Client: The target is a transcriptional regulator, with this sequence: MTEKSYAEMTEQELREEIARLKEKARKAEQLGIVNEYAVYERKATMAAAYLIDPGTIVKGELYRIDGAPGEFFKVEYLKGRFAWGYRLGGERFEEALPISILLPMKAGK

The starting binder is an antibody Fv: VH: QVQLVQSGAEVKKPGASVKVSCKASGYTSIYDLMHWVRQAPGQGLEWMGYIFPYLGSTKYNEKFKGKATMTSDTSASTAYMELSSLRSDDTAVYYCARSEGVSLYFPYWGQGTTVTVSS VL: DIVMTQSPSTLSASVGDRVTITCKASQSISKYLAWYQQKPGKAPKLLISDASKLQSGVPSRFSGSGSGTEFTLTISSLQPDDFATYFCQQDYKPPLTFGQGTKLEIK

Computed backbone of the complex, before any changes:
């Protein structure tokens, strides 16, 4: 399935691909190959975004960012599996984040 | 529509600390940041940092790390800034200021609190 | 840190004059520039956000322009109430920084 896009995968196929990418990331980390680790982690993040219904991401709401503790992201709009918006209290630069790294604000997340 | 009321003027000796309060009233969003801005006599304005009152997280201007500590009491709608190990060059007016959402300009300012440090 | 440089430091003018105050940023800040007026013993008052957006309740004789690194505040016809100190502020990114101020005095 080398040419099948994440959008064309079933939930089962996505979960299998994520597991494969995480194993490759683990191996790259053990070998100290930093850029390969980053590539596999980014690919796993993108695949995981296809497991999330974009409709669950609320425009105008503030989210935590997975892997960036203490940072918050205000969603302006969605485009595919990306949320576009701004970091609260940061640079006034619109950026796109995969919806898979947006975490709810409330303790009951 | 938002009003910011600060605690009164303080006179301190070198080595002491001071805690300035800033109480917000009127309509406020949980996403708004509370900032602190310093103005020394005859000087311009210096941004010190902000607190995000909803979660208590802070961002400091590096110049004021270790000098200033920002906290908030959300139930009292009050932000605090504590200055430690005061020196004469900490003599200034300290303002709280509020930004809206992701914007970082200040439509709302407190009246200022004068802190005077003298021996 | 982004350095904001205002000119002139002091400006003498008469009621009815048109005045212009310039603010330069040490790097591009897009449109993220605010202008404030401050009178002695008072907190600053926001006049303009996003380089050119006039705040509610601010007289229309105030206007702002610019983008990138160079910005201006213009008062088209000075009134007695306009004699004050003016500051620019970049709100592009922390640390937030202000210009050194321009004192507008009666001639």
């Amino acid at each position: 399935m080398t040419e099948k896009s994440y959008a064309e995968m079933t939930e089962q196929e996505l979960r299998e691909e994520i597991a494969r990418l995480k194993e490759k990331a683990r191996k790259a980390e053990q070998l100290g190959i930093v850029n390969e680790y980053a590539v596999y982690e980014r690919k796993a993040t993108m695949a995981a975004a296809y497991l999330i219904d974009p409709g669950t991401i609320v425009k105008g709401e503030l989210y935590r960012i997975d892997g960036a503790p203490g940072e918050f992201f205000k969603v302006e709009y969605l485009k595919g599996r990306f949320a576009w918006g701004y970091r609260l209290g940061g640079e006034r630069f619109e950026e796109a984040l995969p919806i898979s790294i947006l975490l709810p604000m409330k303790a009951g997340k | 529509q938002v009003q910011l009321v600060q605690s009164g003027a303080e006179v301190k000796k070198p080595g002491a600390s001071v805690k300035v309060s800033c109480k917000a009233s009127g309509y406020t969003s949980i996403y708004d940041l509370m900032h602190w801005v310093r103005q020394a006599p005859g000087q311009g304005l210096e941004w010190m940092g902000y607190i995000f009152p909803y979660l208590g997280s802070t961002k400091y201007n590096e110049k004021f790390k270790g000098k200033a500590t920002m906290t908030s009491d959300t139930s009292a709608s009050t932000a605090y800034m504590e200055l430690s190990s005061l020196r004469s060059d900490d003599t200034a007016v300290y303002y709280c200021a509020r930004s809206e959402g992701v914007s970082l300009y200040f439509p709302y300012w407190g009246q200022g609190t004068t802190v005077t440090v003298s021996s | 840190d982004i350095v904001m440089t205002q000119s002139p430091s002091t400006l003498s003018a008469s009621v009815g004059d048109r005045v212009t105050i310039t603010c330069k940023a040490s790097q591009s800040i897009s449109k993220y520039l605010a202008w404030y007026q401050q009178k002695p013993g008072k907190a600053p008052k926001l006049l303009i956000s996003d380089a050119s957006k006039l705040q509610s309740g601010v007289p229309s004789r105030f206007s702002g322009s610019g983008s990138g690194t160079e910005f201006t505040l213009t008062i088209s016809s000075l009134q007695p109430d306009d004699f004050a100190t003016y500051f620019c502020q970049q709100d592009y990114k922390p640390p937030l920084t202000f210009g050194q101020g321009t004192k507008l005095e009666i001639k």

Where does it sit?

Consultant: The site spans target strands carrying Leu62, Phe72, Lys74 and Tyr86, the loop from Leu88 to Arg92, and nearby Met105. VH covers the hydrophobic residues, while VL faces Glu91 and Arg92. All structures and all gains, losses or ties in binding are computed, not measured. Binder residues are marked VH or VL, the rest belong to the target, and numbering runs sequentially along each chain, with no antibody scheme.

Client: What does VH p.Tyr31Ser do in CDR-H1?

Consultant: It is predicted to leave binding about the same, so the starting Fv remains the working design. The tyrosine hydrogen-bonds to Glu61 and rests against Leu62. Serine gives up both contacts and bonds to Lys74, which may offset the loss.

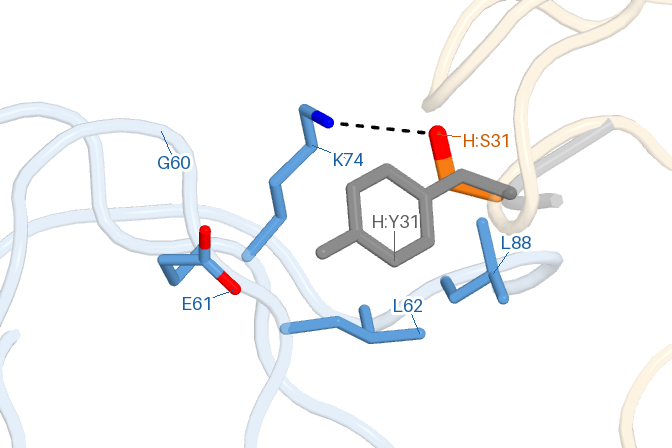
VH p.Tyr31Ser near Glu61, Leu62 and Lys74, with the old side chain gray, the new one orange and target residues blue. Throughout, dashed lines are the polar contacts of just the one model drawn; the discussion ignores those that don't recur across predictions.

Client: And VH p.Phe52Leu, in CDR-H2?

Consultant: Predicted binding is similar, and phenylalanine stays. Its ring touches Leu62, Phe72, Leu88 and Met105, whereas leucine reaches only Phe72 and Leu88. Covering those two with a hydrophobic group may be enough.

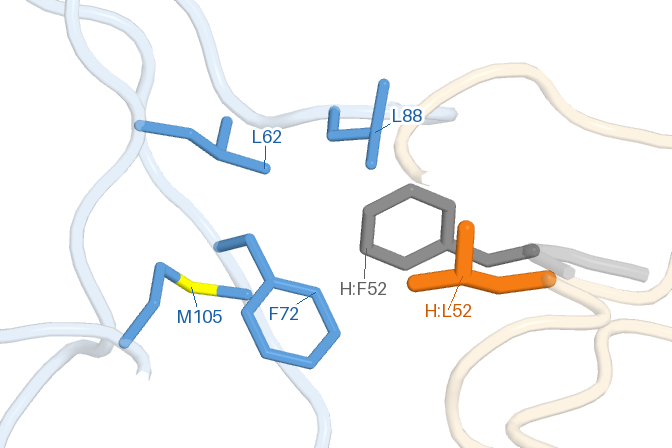
VH p.Phe52Leu with target Leu62, Phe72, Leu88 and Met105.

Client: How does VL p.Tyr92Lys fare in CDR-L3?

Consultant: This variant is predicted to bind more tightly and becomes the working design. Tyrosine lies against Glu91 and Arg92 and hydrogen-bonds to Glu91. Lysine still lies along Glu91 but now forms a salt bridge with it. The backbone-to-backbone bond with Arg92 persists, joined by another hydrogen bond to that residue's backbone. Pairing a positive charge with the glutamate probably contributes to the gain.

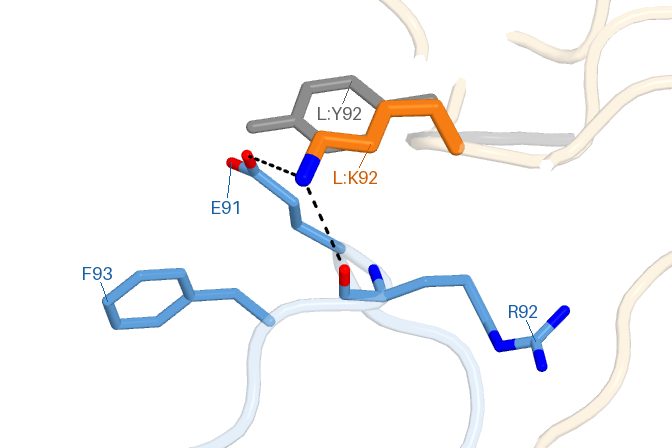
VL p.Tyr92Lys beside target Glu91, Arg92 and Phe93.

Client: What about VL p.Lys92Glu at the same position?

Consultant: It is predicted to destabilize the complex greatly, so lysine is retained. The variant cannot be placed reliably on the target, leaving its contacts unknown. The likely cause is that the salt bridge gives way to repulsion from Glu91.

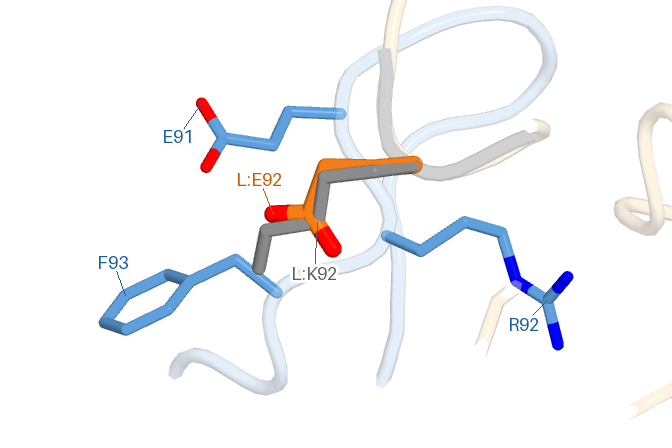
VL p.Lys92Glu laid onto the earlier design's pose, beside target Glu91 and Arg92.

Client: What happens with VH p.Ser57Thr, in CDR-H2?

Consultant: Modelled stability hardly changes, and the mutation is not kept. Serine and threonine both merely graze Phe72, so the extra methyl group seems to find little to do.

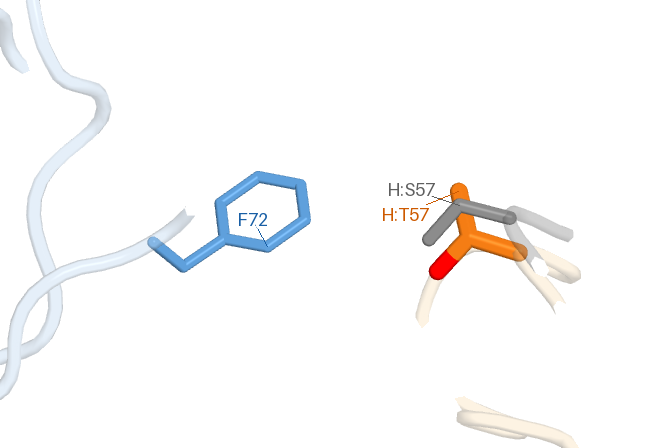
VH p.Ser57Thr near target Phe72.

Client: And VH p.Val102Gln, in CDR-H3?

Consultant: The prediction is a tie, which leaves valine in place. Valine sits against Lys74 and Tyr86, while the more polar glutamine keeps only Tyr86. VH Tyr31 also loses its bond to Glu61, and VH Phe52 its contact with Phe72. The contacts do not explain why these losses cost so little.

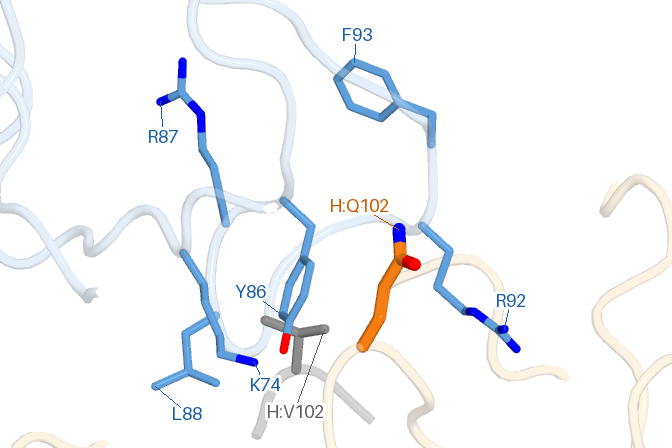
VH p.Val102Gln with target Lys74, Tyr86 and Arg92.

Client: Back in CDR-L3, what does VL p.Lys92Asp do?

Consultant: That variant is predicted to bind far more weakly and is set aside. No dependable bound structure emerges. Like glutamate, aspartate removes the lysine's salt bridge and would put a negative charge by Glu91. Two acids of different length faring alike suggests that charge is the problem.

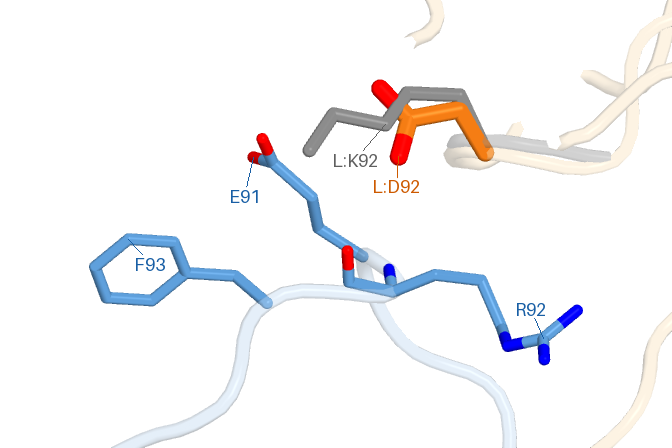
VL p.Lys92Asp superimposed on the earlier design's pose, near target Glu91 and Arg92.

Client: How about VH p.Leu33Ile/p.Ser57Gly, across CDR-H1 and CDR-H2?

Consultant: Together they are predicted to preserve binding, and neither is carried forward. Leucine's contact with Leu88 gives way to isoleucine brushing Gly89. The new glycine skims Gly70 as well as Phe72.

Their neighbors rearrange. VH Tyr31 trades its Glu61 bond for contact with Leu88, VH Tyr50 gains a bond to the Gly70 backbone, VH Phe52 exchanges Leu62 for Gly89, and VH Leu55 leaves Met105. Gains and losses may cancel, but the two mutations' effects cannot be separated.

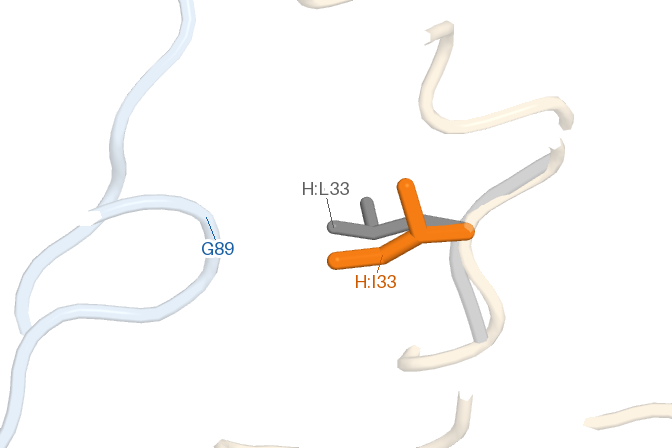
VH p.Leu33Ile near target Gly89, with the old binder laid onto the new pose.

Client: What does VH p.Ser57Phe give?

Consultant: About the same predicted affinity, so serine stays. Where serine scarcely reaches Phe72, the ring settles against both Gly70 and Phe72, and VH Tyr54 picks up Lys106. Added contact does not necessarily improve the prediction.

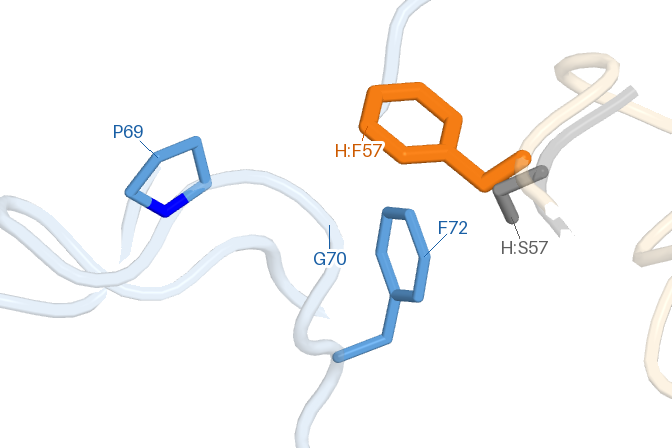
VH p.Ser57Phe with target Pro69, Gly70 and Phe72.

Client: And VL p.Tyr32Phe, in CDR-L1?

Consultant: It is predicted to be neutral, and the working design is unchanged. Either ring lies against Arg92, which suggests that the tyrosine hydroxyl contributes little.

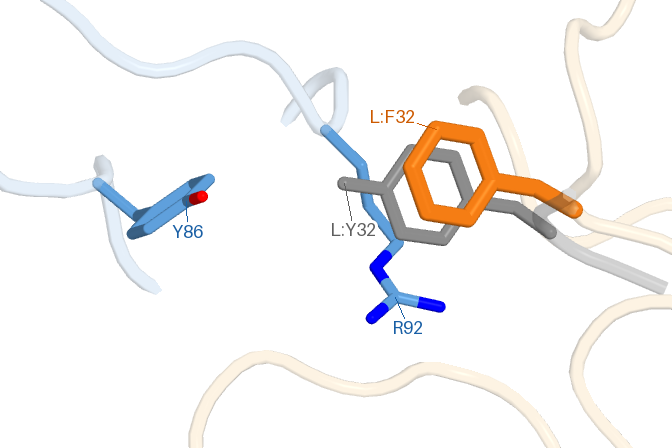
VL p.Tyr32Phe beside target Tyr86 and Arg92.

Client: What comes of VH p.Leu104Val, in CDR-H3?

Consultant: Computed binding holds level, and leucine remains. Leucine rests on Gly89, whereas the shorter valine loses that contact and only grazes Arg92. Elsewhere, VH Ile30 gains contact with Gly108, VH Tyr31 with Met105 and VH Tyr54 with Phe72. That may balance the lost contacts, which also include VH Tyr31 with Glu61, VH Phe52 with Leu62 and VH Leu55 with Met105.

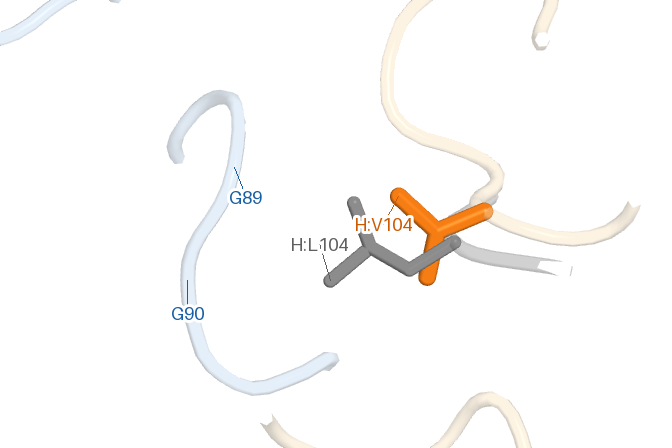
VH p.Leu104Val near target Gly89 and Gly90.

Client: And next door, VH p.Ser103Pro?

Consultant: No appreciable change in stability is predicted, so this variant is not adopted. Proline fits against Arg92, which serine only brushes, but the closer contact brings no evident benefit.

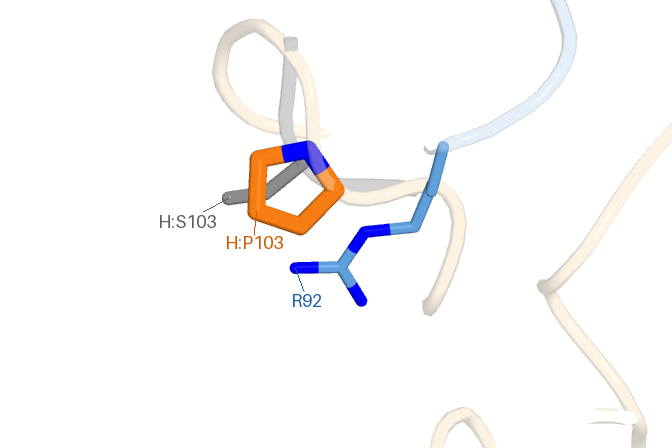
VH p.Ser103Pro beside target Arg92.

Client: How does VH p.Leu104Arg compare with the working design?

Consultant: It is predicted to destabilize the complex severely and is dropped. With no trustworthy pose, the reason is an inference. Leucine lies close against Gly89, where a long, charged arginine may find neither room nor a partner, and nearby Arg92 could repel it. The tolerated valine is small and uncharged.

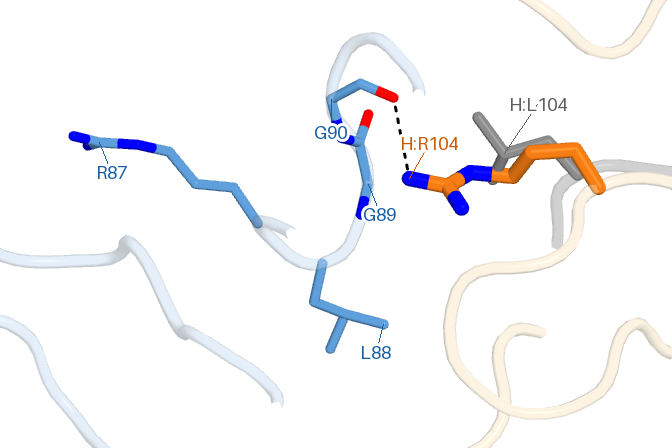
VH p.Leu104Arg with target Arg87, Leu88, Gly89 and Gly90.

Client: What about VH p.Ser103Gly?

Consultant: This mutation is predicted to stabilize the complex and joins VL Lys92 in the working design. Glycine, like serine, hardly touches Arg92, so the direct contact offers no explanation. VH Tyr54 gains Phe72 and a hydrogen bond to the Lys106 backbone, while VH Tyr31 swaps its Glu61 bond for contact with Met105. VH Phe52 leaves Leu62, and VH Leu55 leaves Met105. Altered backbone preferences may let the Fv settle differently, though a similar rearrangement with VH p.Leu104Val brings no gain.

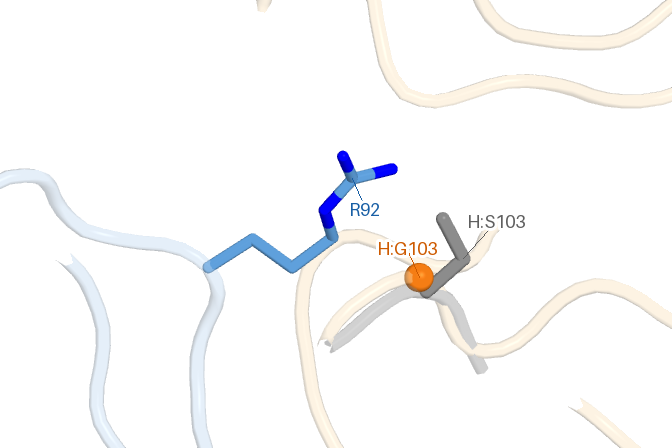
VH p.Ser103Gly near target Arg92.

Client: And VH p.Leu55Ala/p.Gly103Pro, in CDR-H2 and CDR-H3?

Consultant: The variant is predicted to bind more tightly, and both mutations enter the working design. Alanine keeps leucine's contact with Phe72 using less bulk, and proline presses against Arg92 where glycine only skims it. VH Phe52 regains Leu62, while VH Tyr31 loses Met105 and VH Tyr54 loses Phe72 and its Lys106 bond.

Proline may firm up the loop while alanine eases the fit, but neither can take the credit alone. Proline only ties with serine when VH Leu55 is present, and no variant tests the alanine by itself.

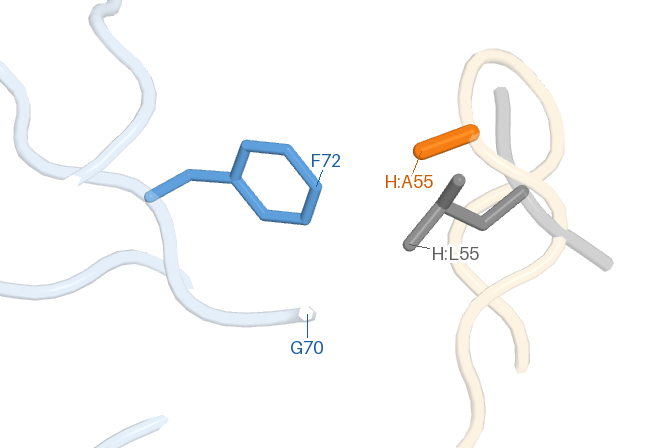
VH p.Leu55Ala with target Gly70 and Phe72.

Client: What does VH p.Lys59Arg do in CDR-H2?

Consultant: Expected binding is much the same, so lysine stays. Arginine hydrogen-bonds to the backbone of Gly89, which lysine barely reaches. That bond may do little more than replace one with water.

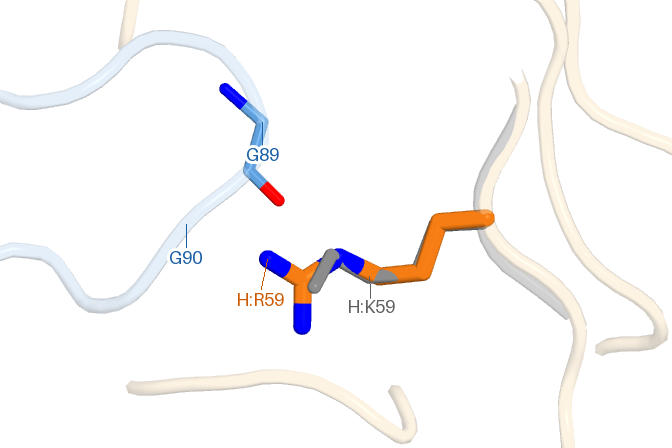
VH p.Lys59Arg near target Gly89 and Gly90.

Client: And VH p.Tyr54Thr, in the same loop?

Consultant: The complex is predicted to be about equally stable, and tyrosine is kept. Its ring leans on Met105, whereas threonine makes only glancing contact, so that packing appears dispensable.

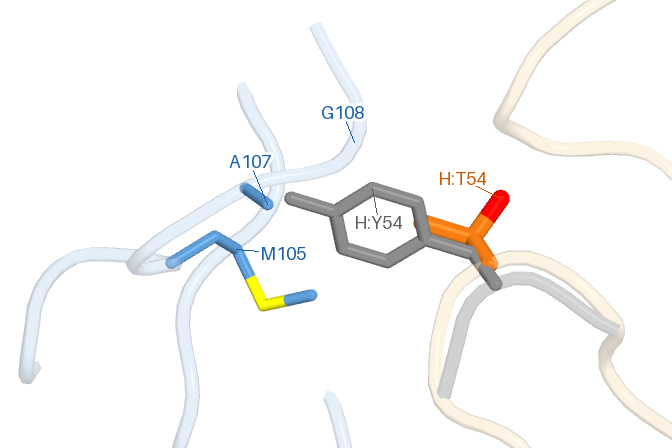
VH p.Tyr54Thr with target Met105, Ala107 and Gly108.

Client: Which design ranks highest overall?

Consultant: The one carrying VL p.Tyr92Lys and VH p.Leu55Ala/p.Ser103Pro relative to the start. It is predicted to bind far more tightly than the starting Fv, although confidence in its modelled interface is only moderate.

Its sequence is: VH: QVQLVQSGAEVKKPGASVKVSCKASGYTSIYDLMHWVRQAPGQGLEWMGYIFPYAGSTKYNEKFKGKATMTSDTSASTAYMELSSLRSDDTAVYYCARSEGVPLYFPYWGQGTTVTVSS VL: DIVMTQSPSTLSASVGDRVTITCKASQSISKYLAWYQQKPGKAPKLLISDASKLQSGVPSRFSGSGSGTEFTLTISSLQPDDFATYFCQQDKKPPLTFGQGTKLEIK

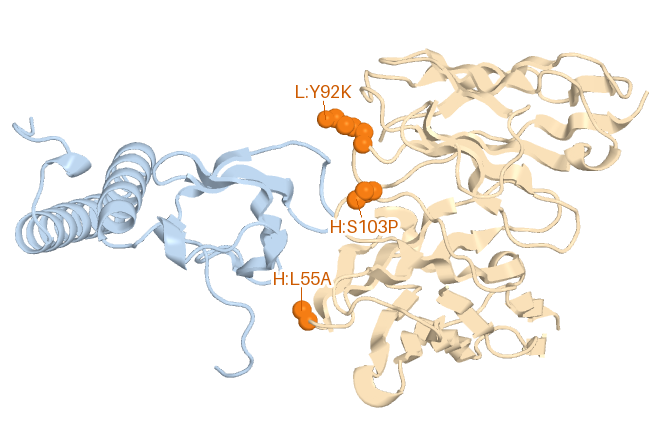
The whole final complex, with the target pale blue, the binder pale orange and side chains that differ from the start as orange spheres.

Client: What does this target want from a binder?

Consultant: The predictions favor complementary charges at Glu91 and Arg92. VL Lys92 pairs with the glutamate. In the final model, VL Asp50 and VL Asp91 form salt bridges with the arginine, flanked by VH Pro103 and an aromatic ring at VL position 32.

They also favor keeping the hydrophobic patch covered, with VH Phe52 on Leu62, Phe72 and Leu88, supported by VH Tyr31, VH Leu33 and VH Ala55. VH Tyr50 and the nonpolar VH Leu104 meet Gly89. At VH position 103, glycine ranks above serine, and proline combined with VH Ala55 ranks higher still.

The substitutions tried at VH positions 31, 52, 54, 57, 59 and 102 make little predicted difference, even when they add contacts. The changes to avoid, on these predictions, are an acid at VL position 92 and arginine at VH position 104.